# Designing a nanobody against a Bacillota protein

The target is a large polyvalent protein associated domain-containing protein from Bacillota, possibly just one domain of it.

Target sequence: MTFEQVFKIFEDYMEQDKDLEVVKTKKGYLRIIWYDNLPYCEDGYLCQTPEELFDRLLEDCQSFHENRLTKGCRELTPEDTKKAEELCRPYLEKWKEAKRK

Starting nanobody, numbered sequentially like the target: QVQLVESGGGVVQAGGSLRLSCAASGSTRGIATMAWYRQAPGNVRRLVAAIRSSRGIANYEDSVRGRFTISRDNAENTVSLQMNSLKPEDTAIYYCNVRKLAGLDDDDNDSWGQGTQVTVSS

Folding the sequences together gives this model.
């Protein structure tokens, strides 16, 4: 698997999530989640392999959808989590298909 | 495999506070959720609180909301549970849990700690 393949898998998600940024560095790809309207972000997460980046972006995608389903304010339920997983399943399927090749 | 080590349990008076800590080690890549469960004598293990690695999205059992706070340190792969305004009904063995992303190649997605006893006396 290559980093380019991971970017292609998550292209749609990455366009939707305005707080997500992935920056190429000498050490790999640094994943950042910006706080809305603030010059601060979550601690950066350095991904040194395509597998690490895939795992990180899949989690970011699931939490992105969970946050949208709850509108950022109501309590998260098991049903919300299940819906978020279903919305992210196409990315996991694309990953599994790409690994077979 | 993820290895989990809990600490911070003990005996405390009602109204008091405790802070549980759990450190994850081993194969920690892909951990999506860290959580605390508890089991009182004669009961099933139940979720107390969970937190996502991304955006810090947390959820709580109704009976602890407002009293307990879950937090996570991604750099140290550590989850903590700050327990305030403790009640005798909070007495239980508290278990740390980690869950990796669903549907990855590794079907064993859950790992559990050995548990730490919390006892709240009236």
């Amino acid at each position: 698997m290559t980093f380019e393949q991971v970017f292609k898998i998550f292209e749609d998600y990455m366009e939707q999530d305005k707080d997500l940024e992935v920056v190429k560095t000498k050490k790999g790809y640094l994943r950042i989640i910006w706080y809305d309207n603030l010059p601060y972000c979550e601690d950066g997460y350095l991904c040194q392999t395509p597998e690490e980046l895939f795992d990180r972006l899949l989690e970011d995608c699931q939490s992105f959808h969970e946050n949208r389903l709850t509108k950022g304010c109501r309590e998260l339920t098991p049903e919300d989590t299940k819906k978020a997983e279903e919305l992210c399943r196409p990315y996991l399927e694309k990953w599994k298909e790409a690994k077979r090749k | 495999q993820v290895q989990l080590v809990e600490s911070g349990g003990g005996v405390v008076q009602a109204g008091g506070s405790l802070r549980l800590s759990c450190a994850a080690s081993g194969s920690t890549r892909g951990i999506a959720t860290m959580a605390w469960y508890r089991q009182a004598p004669g009961n099933v293990r139940r979720l107390v609180a969970a937190i996502r690695s991304s955006r810090g999205i947390a959820n709580y059992e109704d009976s602890v909301r407002g009293r307990f706070t879950i937090s996570r340190d991604n750099a140290e792969n550590t989850v903590s549970l700050q327990m305030n305004s403790l009640k005798p009904e909070d007495t239980a063995i508290y278990y740390c849990n980690v869950r990796k992303l669903a549907g990855l190649d590794d079907d064993d997605n859950d790992s559990w700690g050995q548990g730490t006893q919390v006892t709240v006396s009236s």

All structures here are computed, so every binding effect is a prediction, not a measurement.

## The CDR2 and CDR1 loops

In CDR2, the binder's R55 forms a salt bridge with target D17, packs against I33 and F64, and hydrogen-bonds with E42, D60 and S63. Binder I57 also rests on target S63. Does R55->Y/I57->T push predicted affinity up or down?

Result: Down. The mutant has no reliable docking position. Losing arginine's network is a plausible cause, but this pair cannot separate the substitutions.

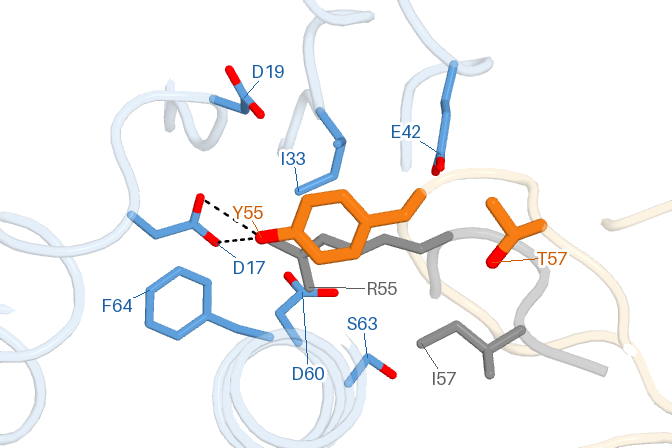
R55->Y/I57->T near target D17, I33 and S63, with old side chains gray, new ones orange and target residues blue. These views use one predicted model apiece and draw its polar contacts as dashes; the text follows the consensus of the predictions, so the two can differ.

The binder's T28, in CDR1, has no lasting contact with the target. Is T28->I predicted to bind better, worse or the same?

Result: Better, and this becomes the template, the design that later mutants build on. I28 makes no lasting contact either, but binder R29 gains a hydrogen bond to target L46's backbone, and binder R52 and S53 engage target E59 more fully. The effect is probably indirect.

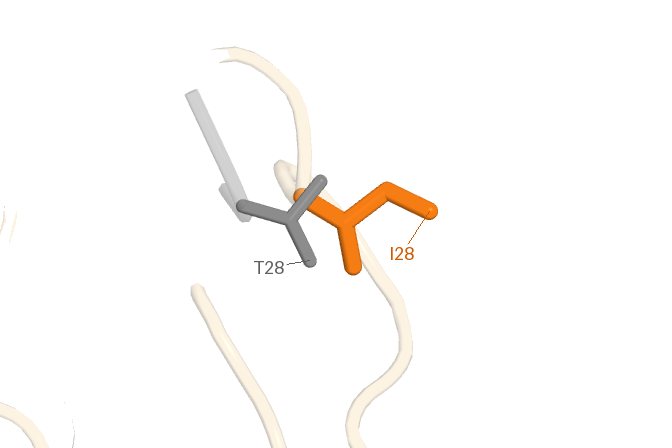
T28->I, with no target residue close enough to draw.

Binder N59, in CDR2, lies against target L76. Is N59->Y a favourable change for modelled binding?

Result: No, unfavourable. The placement becomes uncertain, perhaps because the ring is too bulky beside this target loop.

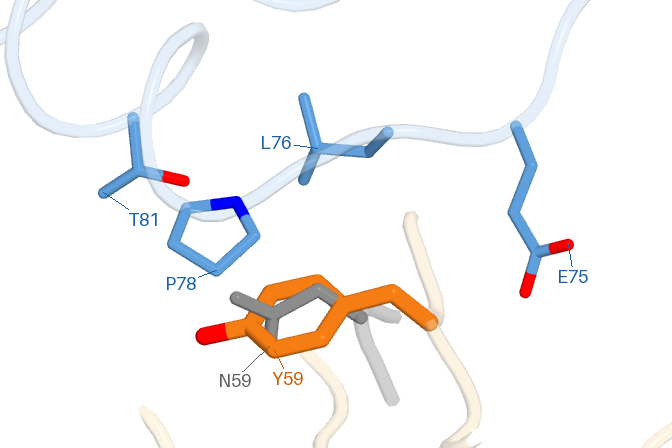
N59->Y near target E75, L76, P78 and T81.

Binder I57 sits against target S63 and L76. Weaker or stronger in the model: the binder with I57->L?

Result: Weaker. Leucine leans on target E66 instead, and binder R29 trades target L46 and E52 for D55. Moving the branch point keeps the side chain greasy but seems to disturb the fit.

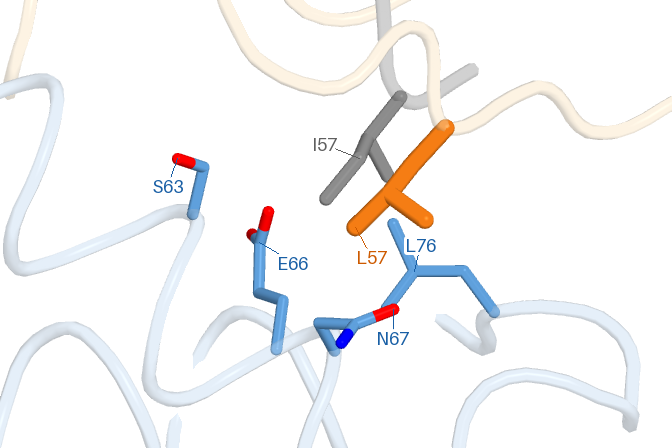
I57->L near target S63, E66, N67 and L76.

In CDR2, binder R52 forms salt bridges with target E59 and E66, while R55 pairs with target D17. Which way does R52->Q/R55->L move predicted affinity?

Result: Sharply down, with no dependable pose. Removing positive charge from a binder facing such an acidic surface is probably costly, though each substitution's share is unknown.

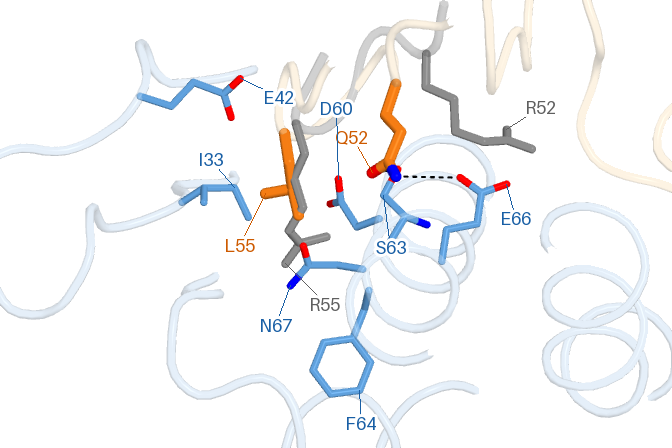
R52->Q/R55->L near target I33, D60, F64 and E66.

Binder R55 reaches past target I33, S63 and F64 to D17. How does R55->G compare with the template in predicted binding?

Result: Far worse. The model cannot settle on a complex. Glycine supplies neither charge nor side-chain packing, which suggests that arginine is an anchor.

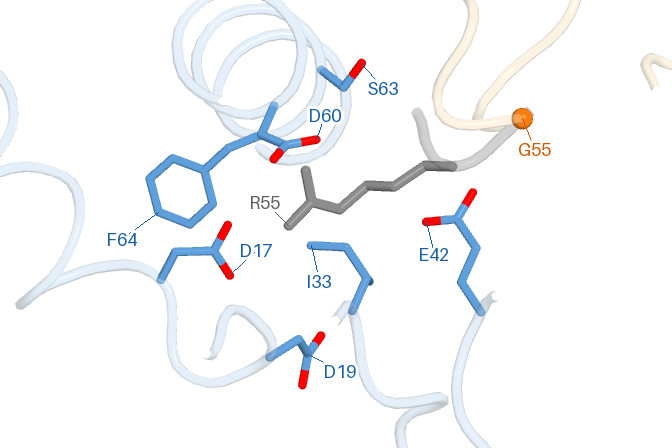
R55->G near target D17, I33, S63 and F64.

In CDR1, binder R29 pairs with target E52 and hydrogen-bonds to L46's backbone. Is R29->I expected to favour binding?

Result: No, it is unfavourable. Isoleucine finds no stable partner, and binder D105 loses a salt bridge to target K96. A hydrocarbon side chain presumably cannot replace arginine's polar links.

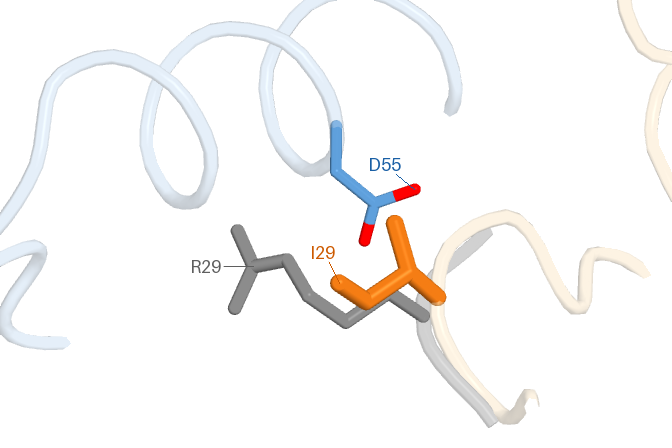
R29->I near target D55, with the old binder laid onto the new pose.

Binder G30, in CDR1, hydrogen-bonds through its backbone to target Y45, and R55 holds its network around target D17. Is predicted binding weaker or stronger with G30->S/R55->S?

Result: Much weaker, and no convincing arrangement emerges. Serine is likely too short to do arginine's job, while the effect of G30->S remains unknown.

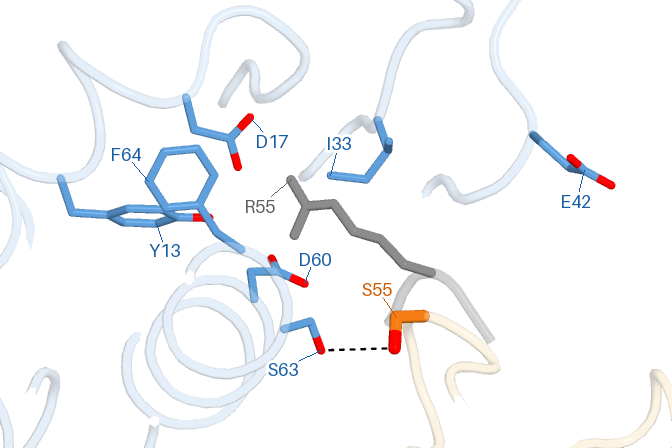
R55->S near target D17, I33, S63 and F64.

Binder R55 combines polar bonds with packing on target I33 and F64. Does R55->Y alone raise or lower computed affinity?

Result: It lowers it greatly, leaving the docking unresolved. Tyrosine offers bulk and a hydroxyl, but these apparently cannot replace a flexible, positively charged side chain.

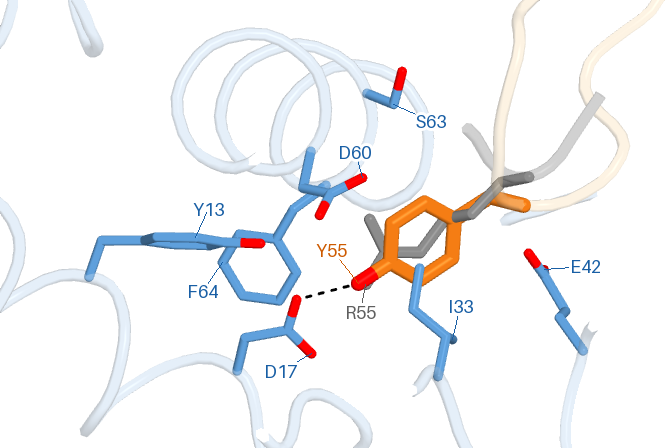
R55->Y near target D17, I33, D60 and F64.

Binder S53, in CDR2, hydrogen-bonds to target R56 and, through its backbone, to E59. Is S53->A better, worse or the same for predicted binding?

Result: Worse. Alanine keeps the backbone bond and packs against target E59, but the R56 bond disappears. The binder shifts and its R29 leaves target L46 and E52, so the hydroxyl may help hold the orientation.

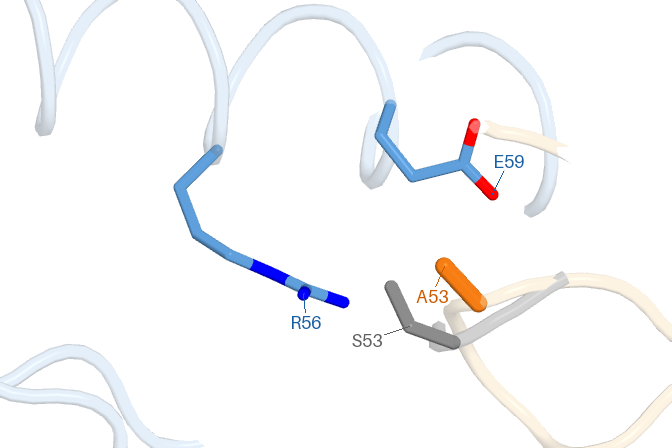
S53->A near target R56 and E59.

Binder I57 makes only packing contacts, with target S63 and L76. Does the model find I57->N favourable?

Result: Yes, strongly, and it becomes the template. Asparagine hydrogen-bonds to target E66, N67 and the backbone of S63. Binder R52 also gains a salt bridge to target E85, and framework L47 meets target P78. An amide can both donate and accept hydrogen bonds, which likely suits this polar stretch of helix better than isoleucine or leucine does.

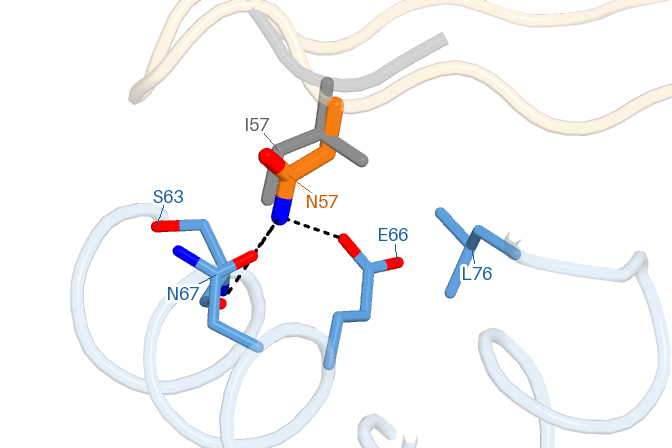
I57->N near target S63, E66, N67 and L76.

Binder S54, in CDR2, hydrogen-bonds to target E59, D60 and S63, next to R55 and its bridge to target D17. Weaker or stronger, as modelled: S54->Y/R55->G?

Result: Far weaker, with no trustworthy pose. R55->G was already very damaging alone, so this says little about tyrosine at 54.

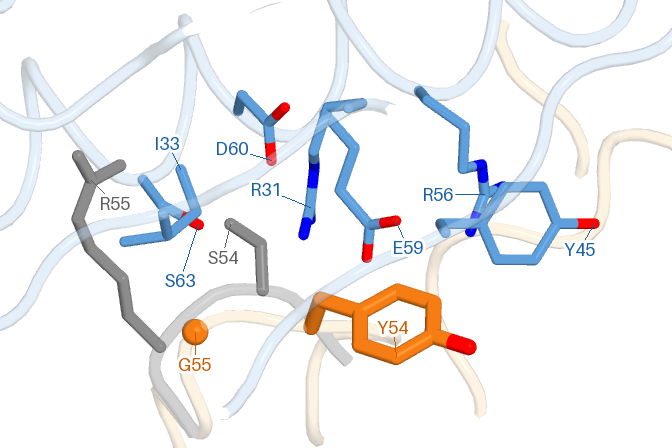
S54->Y/R55->G near target R31, I33, E59, D60 and S63.

Binder A32, in CDR1, only grazes target E59. Does A32->H send predicted affinity up or down?

Result: Far down. Histidine packs against target Q62 and hydrogen-bonds to E66, but the binder shifts and its R52 loses the salt bridge to target E59. The larger residue seems to gain contacts at the expense of the overall fit.

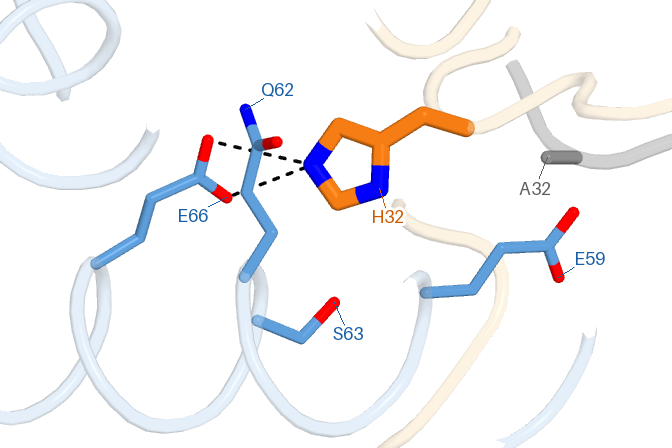
A32->H near target E59, Q62, S63 and E66.

## CDR3 and the CDR2 turn

Binder N109, in CDR3, has no persistent target contact, whereas R55 ties into target D17, D60 and S63. Is R55->Y/N109->P predicted to be better, worse or the same?

Result: Far worse. Tyrosine hydrogen-bonds to target D17 and packs against I33 and S63, but the salt bridge is gone and binder S54 loses bonds to target E59 and S63. Proline makes no lasting contact. Losing arginine could explain the drop, though proline's part is not isolated.

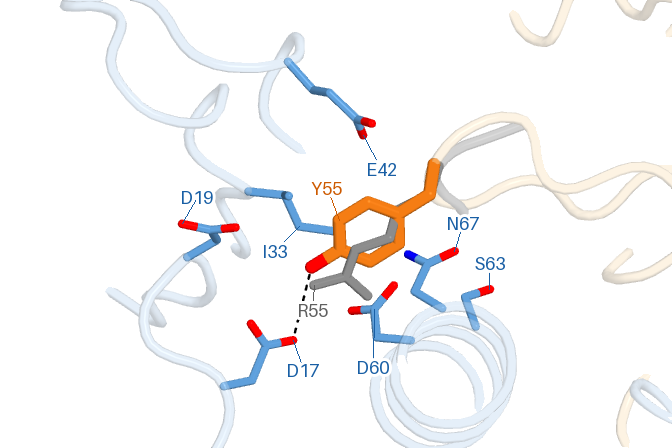
R55->Y near target D17, I33, D60 and S63.

In CDR3, binder A102 just brushes target L92, and G103 brushes target K96. Is A102->G/G103->S favourable for computed binding?

Result: Yes, and both substitutions enter the template. G102 lightly touches target D55, L58 and L92, while S103 has no regular partner. Binder R29 gains packing on target Y45, and R52 loses its bridge to target E85. Moving the flexible glycine may let the loop settle, but the contacts offer no clear explanation and neither substitution can take the credit alone.

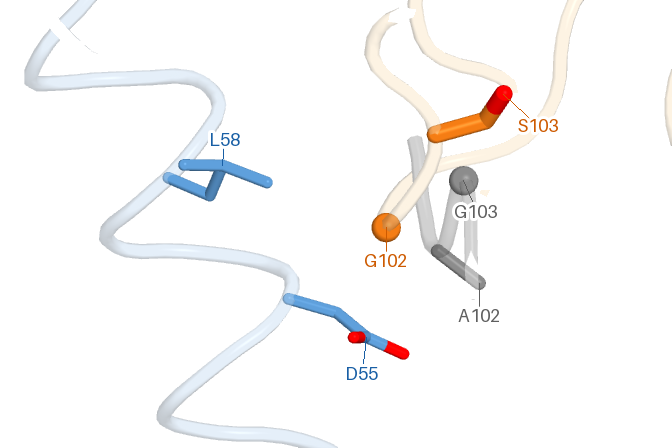
A102->G/G103->S near target D55 and L58.

Binder G56, in the CDR2 turn, skims target E42. Should we expect weaker or stronger binding with G56->N?

Result: Weaker. Asparagine finds no lasting partner. Binder R52 regains target E85, but binder R29 and L104 lose packing on target Y45 and L58, respectively. The turn may prefer glycine's backbone freedom.

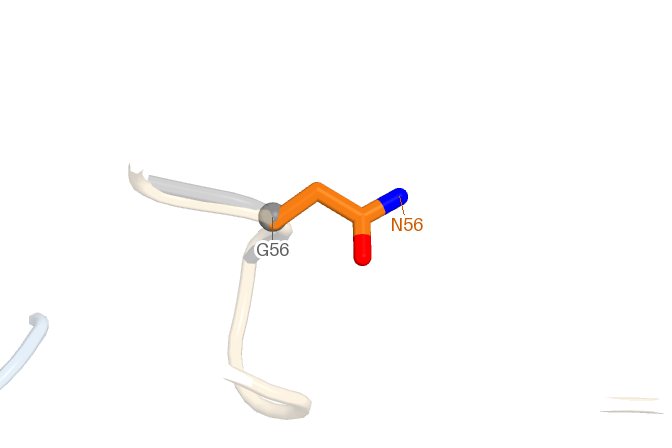
G56->N, with no target residue close enough to draw.

With binder G56 only lightly touching target E42 and N109 making no regular contact, does G56->N/N109->Y push predicted affinity up or down?

Result: Down. Neither new side chain engages the target consistently, although binder R52 again reaches target E85. Tyrosine apparently fails to offset the cost of G56->N.

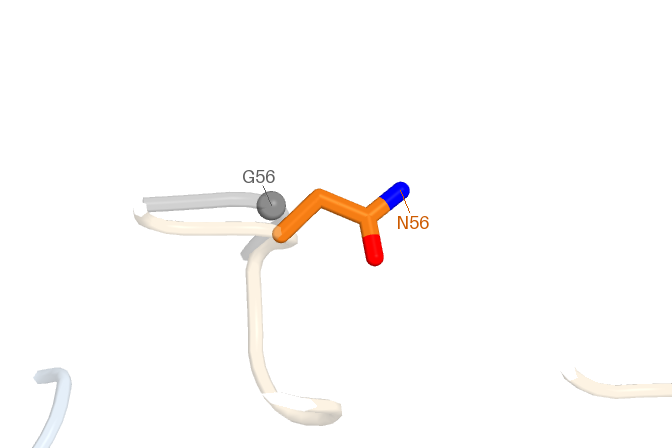
G56->N, shown without target residues because none lies close enough.

## What this target wants

The best design carries T28->I/I57->N/A102->G/G103->S. It is predicted to bind far better than the starting nanobody, with a confidently modelled interface.

Its sequence: QVQLVESGGGVVQAGGSLRLSCAASGSIRGIATMAWYRQAPGNVRRLVAAIRSSRGNANYEDSVRGRFTISRDNAENTVSLQMNSLKPEDTAIYYCNVRKLGSLDDDDNDSWGQGTQVTVSS

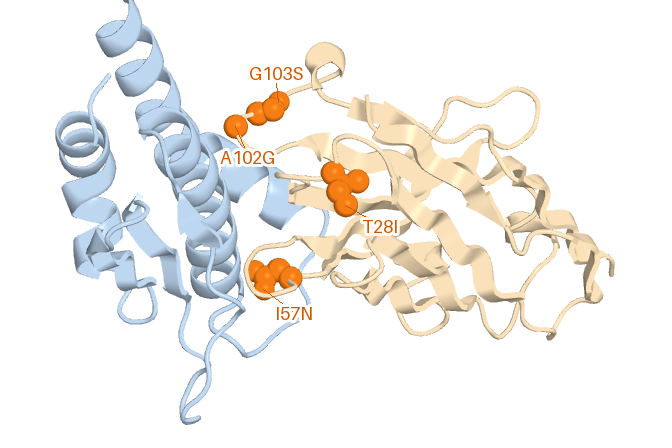
The final complex, with the target pale blue, the binder pale orange and side chains that differ from the start as orange spheres.

The predictions favour a positively charged, polar CDR2 against the target's acidic helix. Binder R55 has the strongest support: it bridges to target D17 while packing against I33 and F64, and every mutant lacking it fares worse. Binder R52 pairs with target E59 and E66, though it is never changed alone. Small hydrogen-bonding side chains complete the loop: binder S53 for target R56 and E59, S54 for target D60 and S63, and especially N57 for target S63, E66 and N67.

Around this core, the models favour arginine at binder 29, facing target E52, and a compact asparagine at 59, beside target L76. Further support, not tested by substitution, comes from binder L101 and L104 packing on target Y45 and L58, and binder R65 and D105 pairing with target E75 and R89. Isoleucine at binder 28 and the G102/S103 pair seem to help indirectly.

The predictions argue against removing binder R29 or R55, dropping the hydroxyl at 53, adding rings at 32 or 59, putting asparagine in place of G56, or leaving a greasy side chain at 57.